Mutational analysis of a minibinder against a DUF2267 domain-containing protein

The binder covered a largely helical surface of a DUF2267 domain-containing protein from the Patescibacteria group, where a stretch of nonpolar side chains is bordered by charged residues and short loops. The binder was an 82-residue miniprotein with three helices. All structures and effects on binding described here came from computational prediction, not from measurement.

Target sequence: MMTTEERLRFIVTKVEQSPLPDPEKLKLYTAMREGIKACVMPVLLKNMSKEQLDRLNTHLDEVTPEKFVELVTSALRTPDVYTDMDELLGQVLDSYEKTLQEYHIID

Starting binder sequence: DDDDDDDDEEDEKIFEKLLDIARLLAWINGTNPSEEELKKIAREALREAKRAARERGENNPSSIFFIAFILLLFIFFVFLPN

Folding the sequences together gives this model.
Amino acid sequence: MMTTEERLRFIVTKVEQSPLPDPEKLKLYTAMREGIKACVMPVLLKNMSKEQLDRLNTHLDEVTPEKFVELVTSALRTPDVYTDMDELLGQVLDSYEKTLQEYHIID
Amino acid sequence: DDDDDDDDEEDEKIFEKLLDIARLLAWINGTNPSEEELKKIAREALREAKRAARERGENNPSSIFFIAFILLLFIFFVFLPN
């Protein structure tokens, strides 16, 4: 079946192709964005030490993309974490696809 | 230094896919980074994914791509929120 990346691309394509008014498309993208944030934040919080979280919270405004990626990679060292993320995102996409089916955007 | 697939051509294939994904994620997130910023982000995700894949004993293109995709999610939805 489709990978999670392929599902995301498919969904965006279908929303863009739909006859929905722009405000409704914006609501759908906002919901998707919030769903993805709801997936990634708990995984990060679960896997970071208190020290890592304190550093991130204190210096977030001054962190470069390079340092952020390094911090995240360092925190997410267990083998399962990437698979767990993929599973959670899949659940969000399942729910999102049901909404699109109700709108008749996808079959 | 006997690692499989230190092939620049394979890395470039993965990079191009990641760059395309970075554009998609930026669109979903409502941000508009420059092409240069997107390339930098995709390169960083690739570099770190290769390191993580090697540390996990999964140094192959599919694993590298998968890890990099997950890292991009963190970058776009935690670090670069809108």

In the starting model, binder helix 1 lay along the target from Glu5 to Arg33, helix 2 passed target Glu66, Val69 and Pro79, and helix 3 supplied a run of nonpolar side chains. Each mutant was built from, and compared with, the best design up to that point, termed the current lead. Initially this was the starting binder.

The predicted effect of I28N/R56L/F66H/L71M on binding was strongly detrimental. In the binder, Asn28 exchanged the contacts of isoleucine with target Val12 and Met32 for a backbone hydrogen bond to target Arg33. Leu56 spread along the target's Arg77–Pro79 loop but lost the hydrogen bond to the Pro79 backbone. His66 hydrogen-bonded to the backbone of target Tyr82 while leaving Thr83, and Met71 shifted from target Tyr82 to Thr73. The new polar bonds may have been poor compensation for lost nonpolar contact, although no single mutation could be blamed.

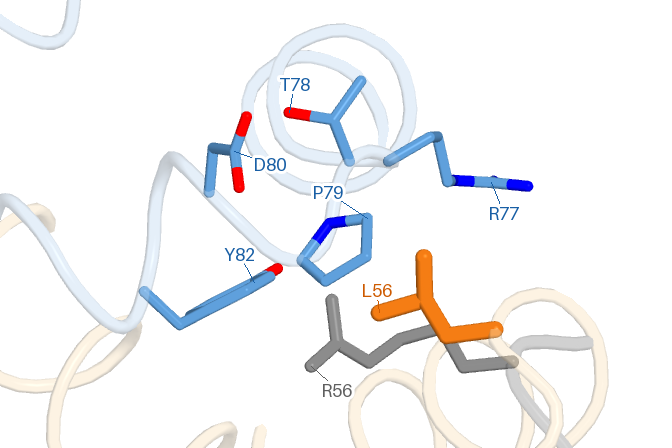
Binder mutation R56L beside target Arg77, Thr78, Pro79 and Tyr82, with the old side chain in gray, the new one in orange and target residues in blue. Only one of the repeated predictions is pictured each time, with dashes for its possible hydrogen bonds; the text counts only contacts that most of the models share.

Per the model, E55L/F74D/F77E/F79W probably lowered affinity sharply. The mutant could not be placed reliably on the target, so its contacts were unknown. In the current lead, binder Glu55 formed a salt bridge with target Arg77, Phe74 sat among target Val40, Val43, Leu44, Val72, Leu76 and Met85, Phe77 lay against target Arg33, Ile36 and Lys37, and Phe79 met target Leu60 and its neighbors. Burying a carboxylate is costly, which made the new acids, especially at position 74, plausible causes.

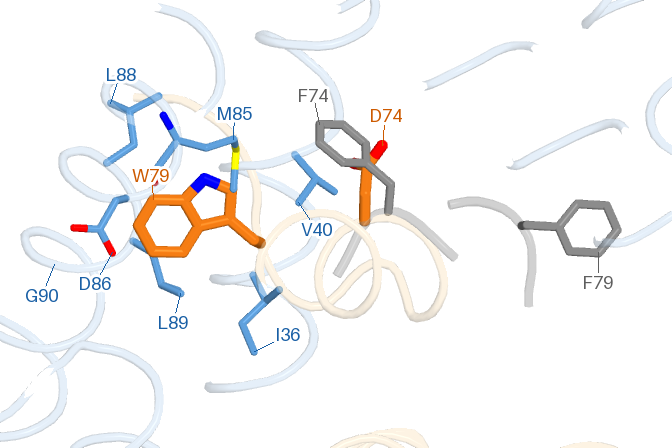
Binder mutations F79W and F74D, with the mutant superposed on the current lead's pose, shown with target residues including Ile36, Val40, Met85 and Leu89.

The modelled outcome of L25I/I28L/F65K/F77H for engagement of the target was a loss. Binder positions 25 and 65 had only grazed target Leu8 and Glu5, respectively, and now made no consistent contact. Binder Leu28 kept target Met32, traded Val12 for Tyr29 and formed a backbone hydrogen bond to Arg33. The smaller, more polar binder His77 retained target Ile36 and Lys37 but not Arg33, which may have weakened this part of helix 3.

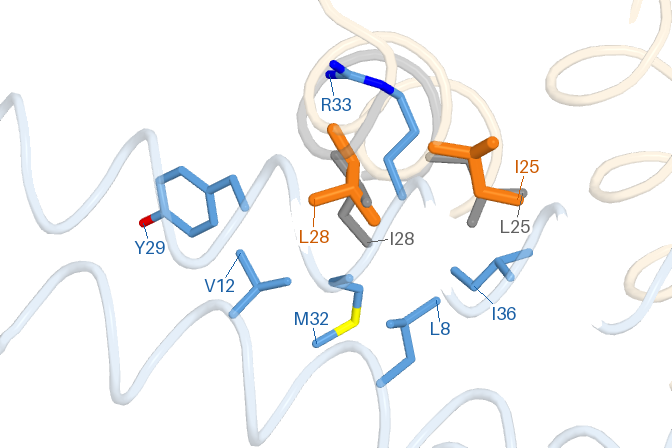
Binder mutations I28L and L25I with target Leu8, Val12, Tyr29, Met32 and Arg33.

Predicted binding with I21E/I67E held about level. Binder Glu21 gained a salt bridge with target Arg9 but remained against target Glu5, now a like charge, so attraction and repulsion may have cancelled. Binder Glu67 touched target Tyr82 as isoleucine had. Neither mutation was retained.

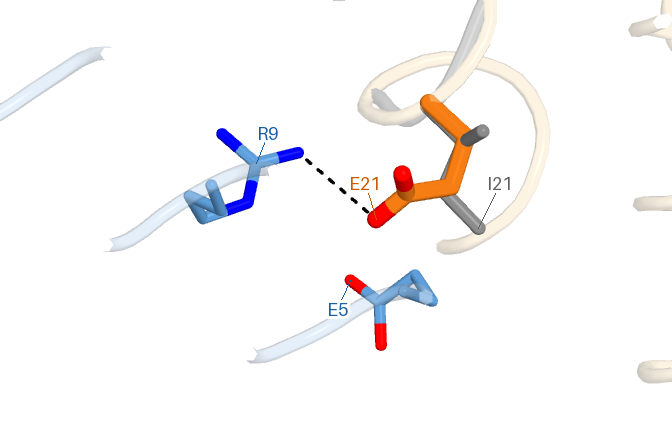
Binder mutation I21E with target Glu5 and Arg9.

For R51Y/I67V, the model indicated no appreciable change from the current lead. Binder Arg51 had only brushed target Thr73, and tyrosine found no lasting partner. Binder Val67 preserved the contact with target Tyr82, suggesting that this position did not need the full bulk of isoleucine. The current lead stood.

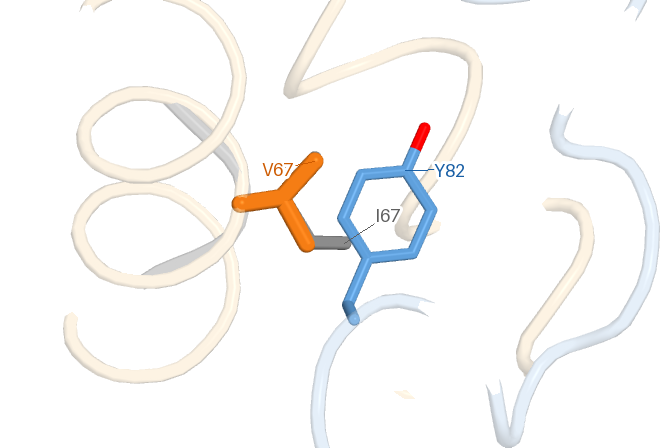
Binder mutation I67V with target Tyr82.

The computed effect of I28L/R56S on binding was essentially neutral. Binder Leu28 again traded target Val12 for Tyr29, keeping Met32 and adding the backbone bond to Arg33. Binder Ser56 no longer reached target Pro79. Unless the two effects offset each other, leucine was acceptable at position 28 and the arginine contact was dispensable in this background. Neither mutation was carried forward.

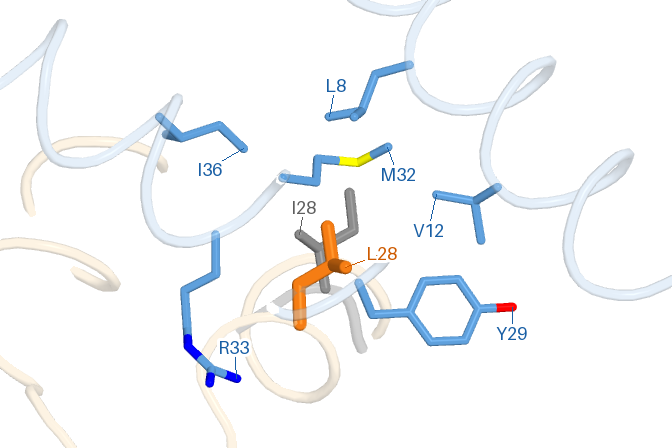
Binder mutation I28L with target Val12, Tyr29, Met32 and Arg33.

According to the model, F69E/L71K probably reduced affinity greatly. Binder Phe69 had lain against target Thr4, Glu5, Leu8 and Leu89, whereas glutamate offered only a hydrogen bond to the Glu5 backbone. Binder Lys71 merely skimmed target Leu76 and Tyr82, the latter previously a firm partner of leucine. Both mutations put charge where nonpolar contact had been, the likely source of the loss.

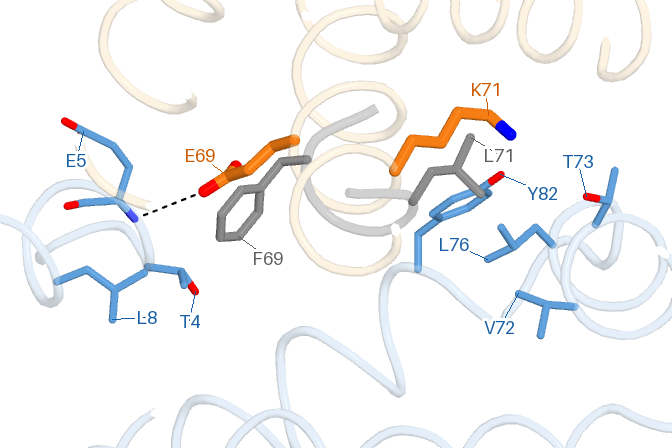
Binder mutations F69E and L71K with target Thr4, Glu5, Leu8, Leu76 and Tyr82.

The predicted outcome of G30K/K40I was little or no change. Binder Lys30, in a loop, reached target Leu26 and Tyr29, where glycine had only grazed Arg33. Binder Ile40 largely gave up the lysine's contact with target Glu66. These peripheral changes were either minor or balanced, and the current lead was kept.

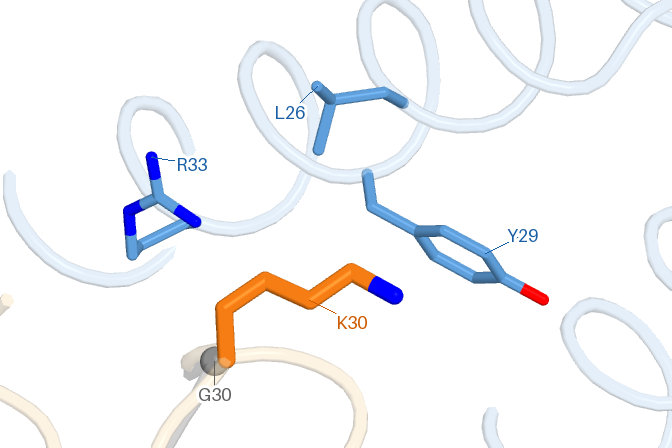
Binder mutation G30K with target Leu26, Tyr29 and Arg33.

Modelled binding with E44K/L80F improved. Binder Glu44 had sat close to the like charge of target Glu66. Lysine instead lay along target Glu66, Val69 and Glu70 and formed a salt bridge with Glu70. Binder Phe80 reached target Pro65, where leucine had made no consistent contact. Replacing repulsion with attraction was an appealing explanation, but the two mutations were not tested separately. This mutant became the current lead.

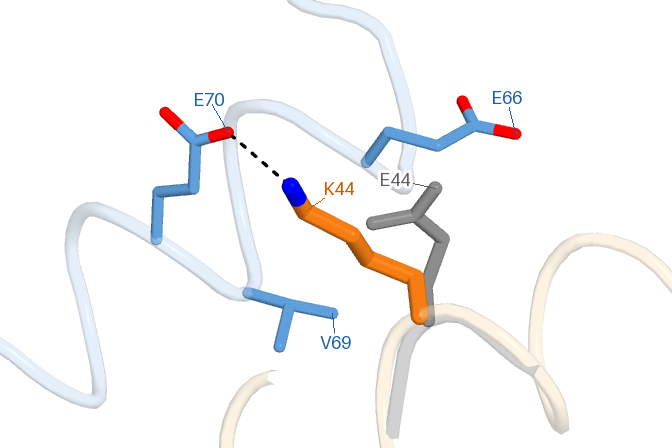
Binder mutation E44K with target Glu66, Val69 and Glu70.

For A45V/A52E/I75V/F79Y, the model indicated an improvement on the current lead. Binder Val45 and Glu52 made firm contact with target Val69 and Tyr82, respectively, which the alanines had only brushed, while binder Val75 drew back from target Val69. Binder Tyr79 kept the phenylalanine's contacts with target Leu60, Val63, Thr64, Pro65 and Phe68 and added a hydrogen bond to the Val63 backbone. Fuller contact along helix 2 and a hydroxyl gained without sacrificing ring contacts may both have helped. All four mutations were carried forward in the new current lead.

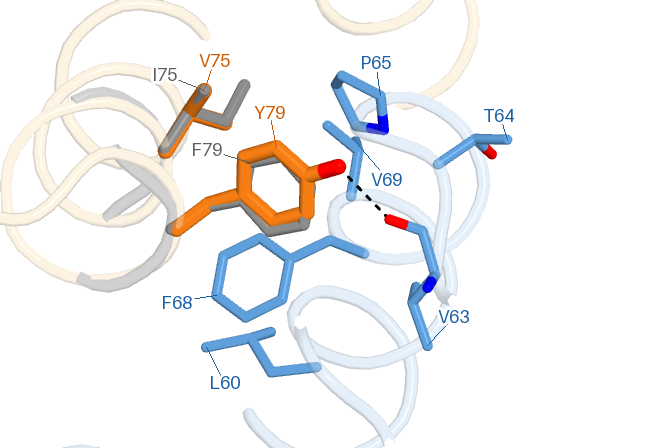
Binder mutations F79Y and I75V with target Leu60, Val63, Thr64, Pro65, Phe68 and Val69.

The predicted effect of D20N/I28F/K44Q/F77L on binding was markedly unfavorable. Binder Asn20 lost the salt bridge with target Arg9, and Gln44 reduced the salt bridge with target Glu70 to a hydrogen bond. Binder Phe28 left target Val12 for Tyr29 and Arg33 while keeping Met32, and Leu77 lost target Lys37. Removing charge pairs at separate edges of the interface probably contributed, alongside the altered nonpolar fit.

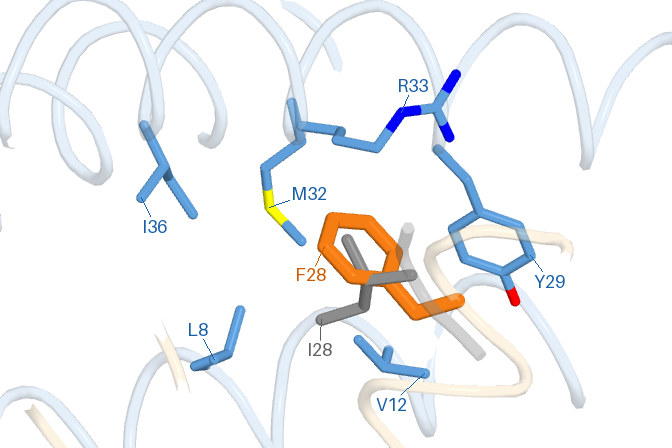
Binder mutation I28F with target Val12, Tyr29, Met32 and Arg33.

Per the model, R56H/F69Q/V78I/Y79W probably lowered affinity by a wide margin. Binder His56 stayed against target Thr78 and Pro79 but lost the hydrogen bonds to their backbone and the contact with Tyr82. Binder Gln69 scarcely reached target Glu5 and abandoned Thr4, Leu8 and Leu89. Binder Ile78 matched the valine's contacts with target Val40, Met41, Leu44 and Phe68, whereas Trp79 lost target Leu60 and the bond to Val63. As with F69E/L71K, a large decline accompanied removal of the ring at position 69.

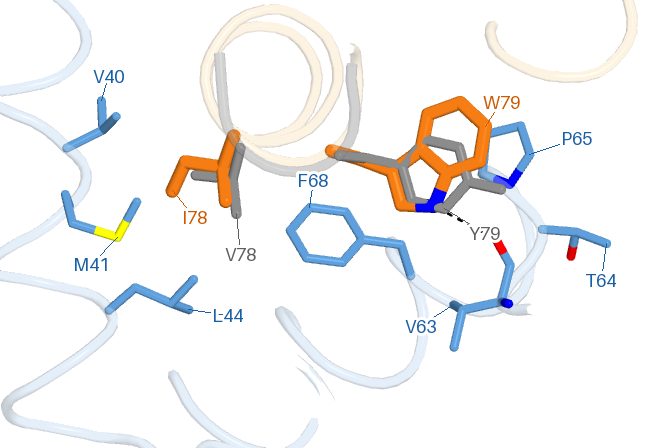
Binder mutations Y79W and V78I with target Val40, Met41, Leu44, Val63, Pro65 and Phe68.

The computed outcome of I28F/E52H for engagement of the target was a decline. Binder His52 touched target Tyr82 as glutamate had, while binder Phe28 again moved from target Val12 toward Tyr29 and Arg33. As in the earlier mutant containing I28F, binder Leu24 lost target Leu8 and binder Trp27 lost a hydrogen bond that it made to target Glu16 in the current lead. The larger ring may therefore have disturbed the seating of helix 1, though a cost from E52H was not excluded.

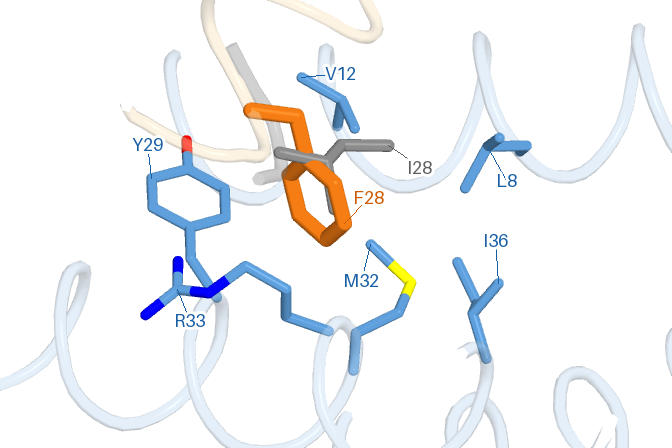
Binder mutation I28F with target Leu8, Val12, Tyr29, Met32 and Arg33.

Predicted binding with W27E/I28L/I41L/F77Y worsened. Binder Trp27 had rested on target Tyr29 and hydrogen-bonded to Glu16, and glutamate replaced both interactions with a like charge near Glu16. Binder Leu28 again swapped target Val12 for Tyr29, Leu41 preserved contact with target Pro65, and Tyr77 kept the phenylalanine's partners while adding target Val40. Since the other mutations were conservative, W27E was the most likely cause.

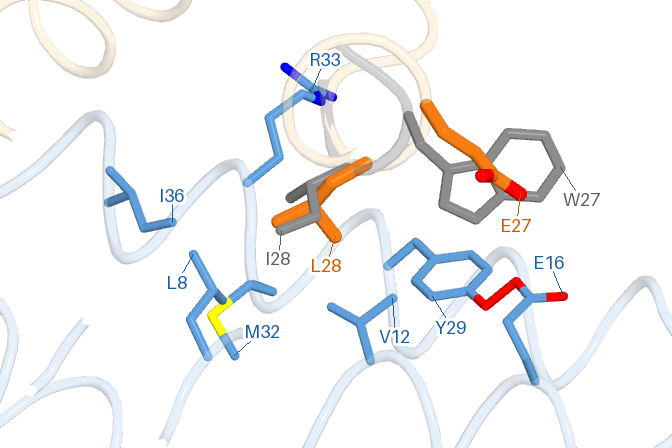
Binder mutations I28L and W27E with target Val12, Glu16, Tyr29 and Met32.

For L24F/I67W, the model indicated a large regression from the current lead. Binder Phe24 retained target Leu8, Arg9 and Val12, and binder Trp67 added target Val81 to Tyr82, so the local contacts did not explain the result. Elsewhere, hydrogen bonds from binder Trp27 to target Glu16 and from binder Arg56 to target Pro79 disappeared, possibly because the larger side chains shifted the binder.

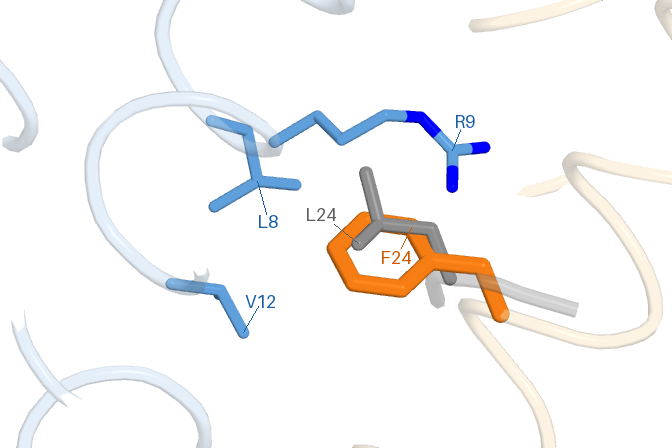
Binder mutation L24F with target Leu8, Arg9 and Val12.

The modelled effect of I41V/F74L on binding was detrimental. Binder Val41 still touched target Pro65. Binder Leu74 kept target Val40 and Met85 and gained Phe68, but lost Val43, Leu44, Val72 and Leu76. Leucine probably underfilled this pocket despite being nonpolar.

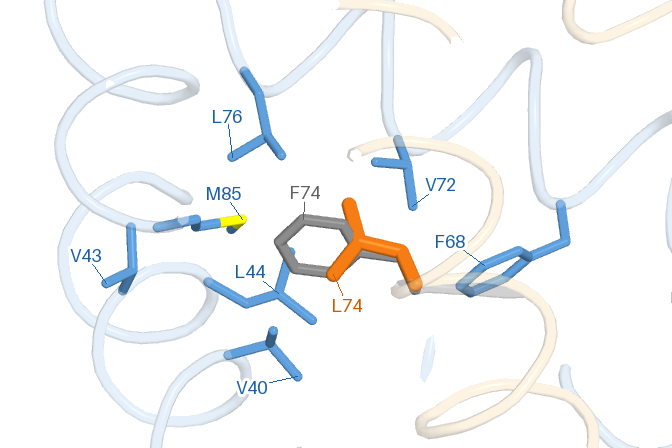
Binder mutation F74L with target Val40, Val43, Leu44, Phe68, Val72, Leu76 and Met85.

The best design overall was thus E44K/A45V/A52E/I75V/F79Y/L80F. It was predicted to bind far better than the starting binder, and its interface was modelled with confidence.

Final binder sequence: DDDDDDDDEEDEKIFEKLLDIARLLAWINGTNPSEEELKKIARKVLREAKREARERGENNPSSIFFIAFILLLFVFFVYFPN

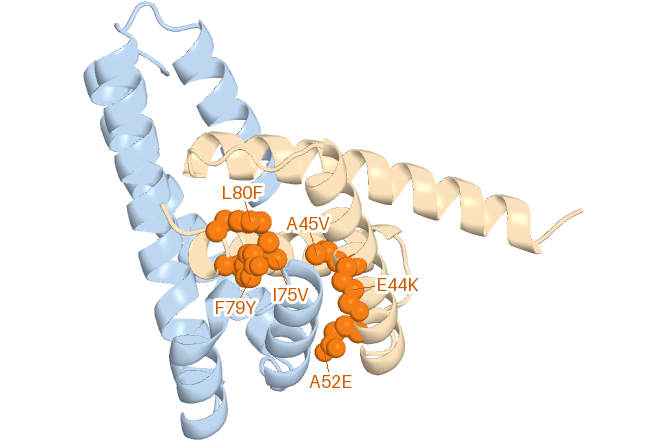
The final complex, with the target in pale blue, the binder in pale orange and side chains that differ from the starting binder as orange spheres.

Taken together, the predictions favored an aromatic core on binder helix 3, although every inference rested on combined mutations. This comprised Phe74 in the pocket around target Val40, Leu44 and Met85, Phe69 against target Leu8 and Leu89, Phe77 beside target Ile36 and Lys37, and Tyr79 reaching the backbone of target Val63. On helix 1, they favored medium-sized aliphatic residues at positions 24 and 28, tryptophan at 27 near target Glu16 and Tyr29, and an acid at 20 opposite target Arg9. On helix 2, they favored a positive charge at 44 facing target Glu66 and Glu70, with side chains at 45 and 52 large enough to reach target Val69 and Tyr82.

Peripheral binder positions 21, 30, 40 and 51 appeared tolerant, as did 67 with valine or glutamate. The predictions argued against polar or charged replacements in the nonpolar core, a smaller side chain at 74, acids facing target Glu16 or Glu66, and added bulk in the form of phenylalanine at 24 or 28 or tryptophan at 67 or 79.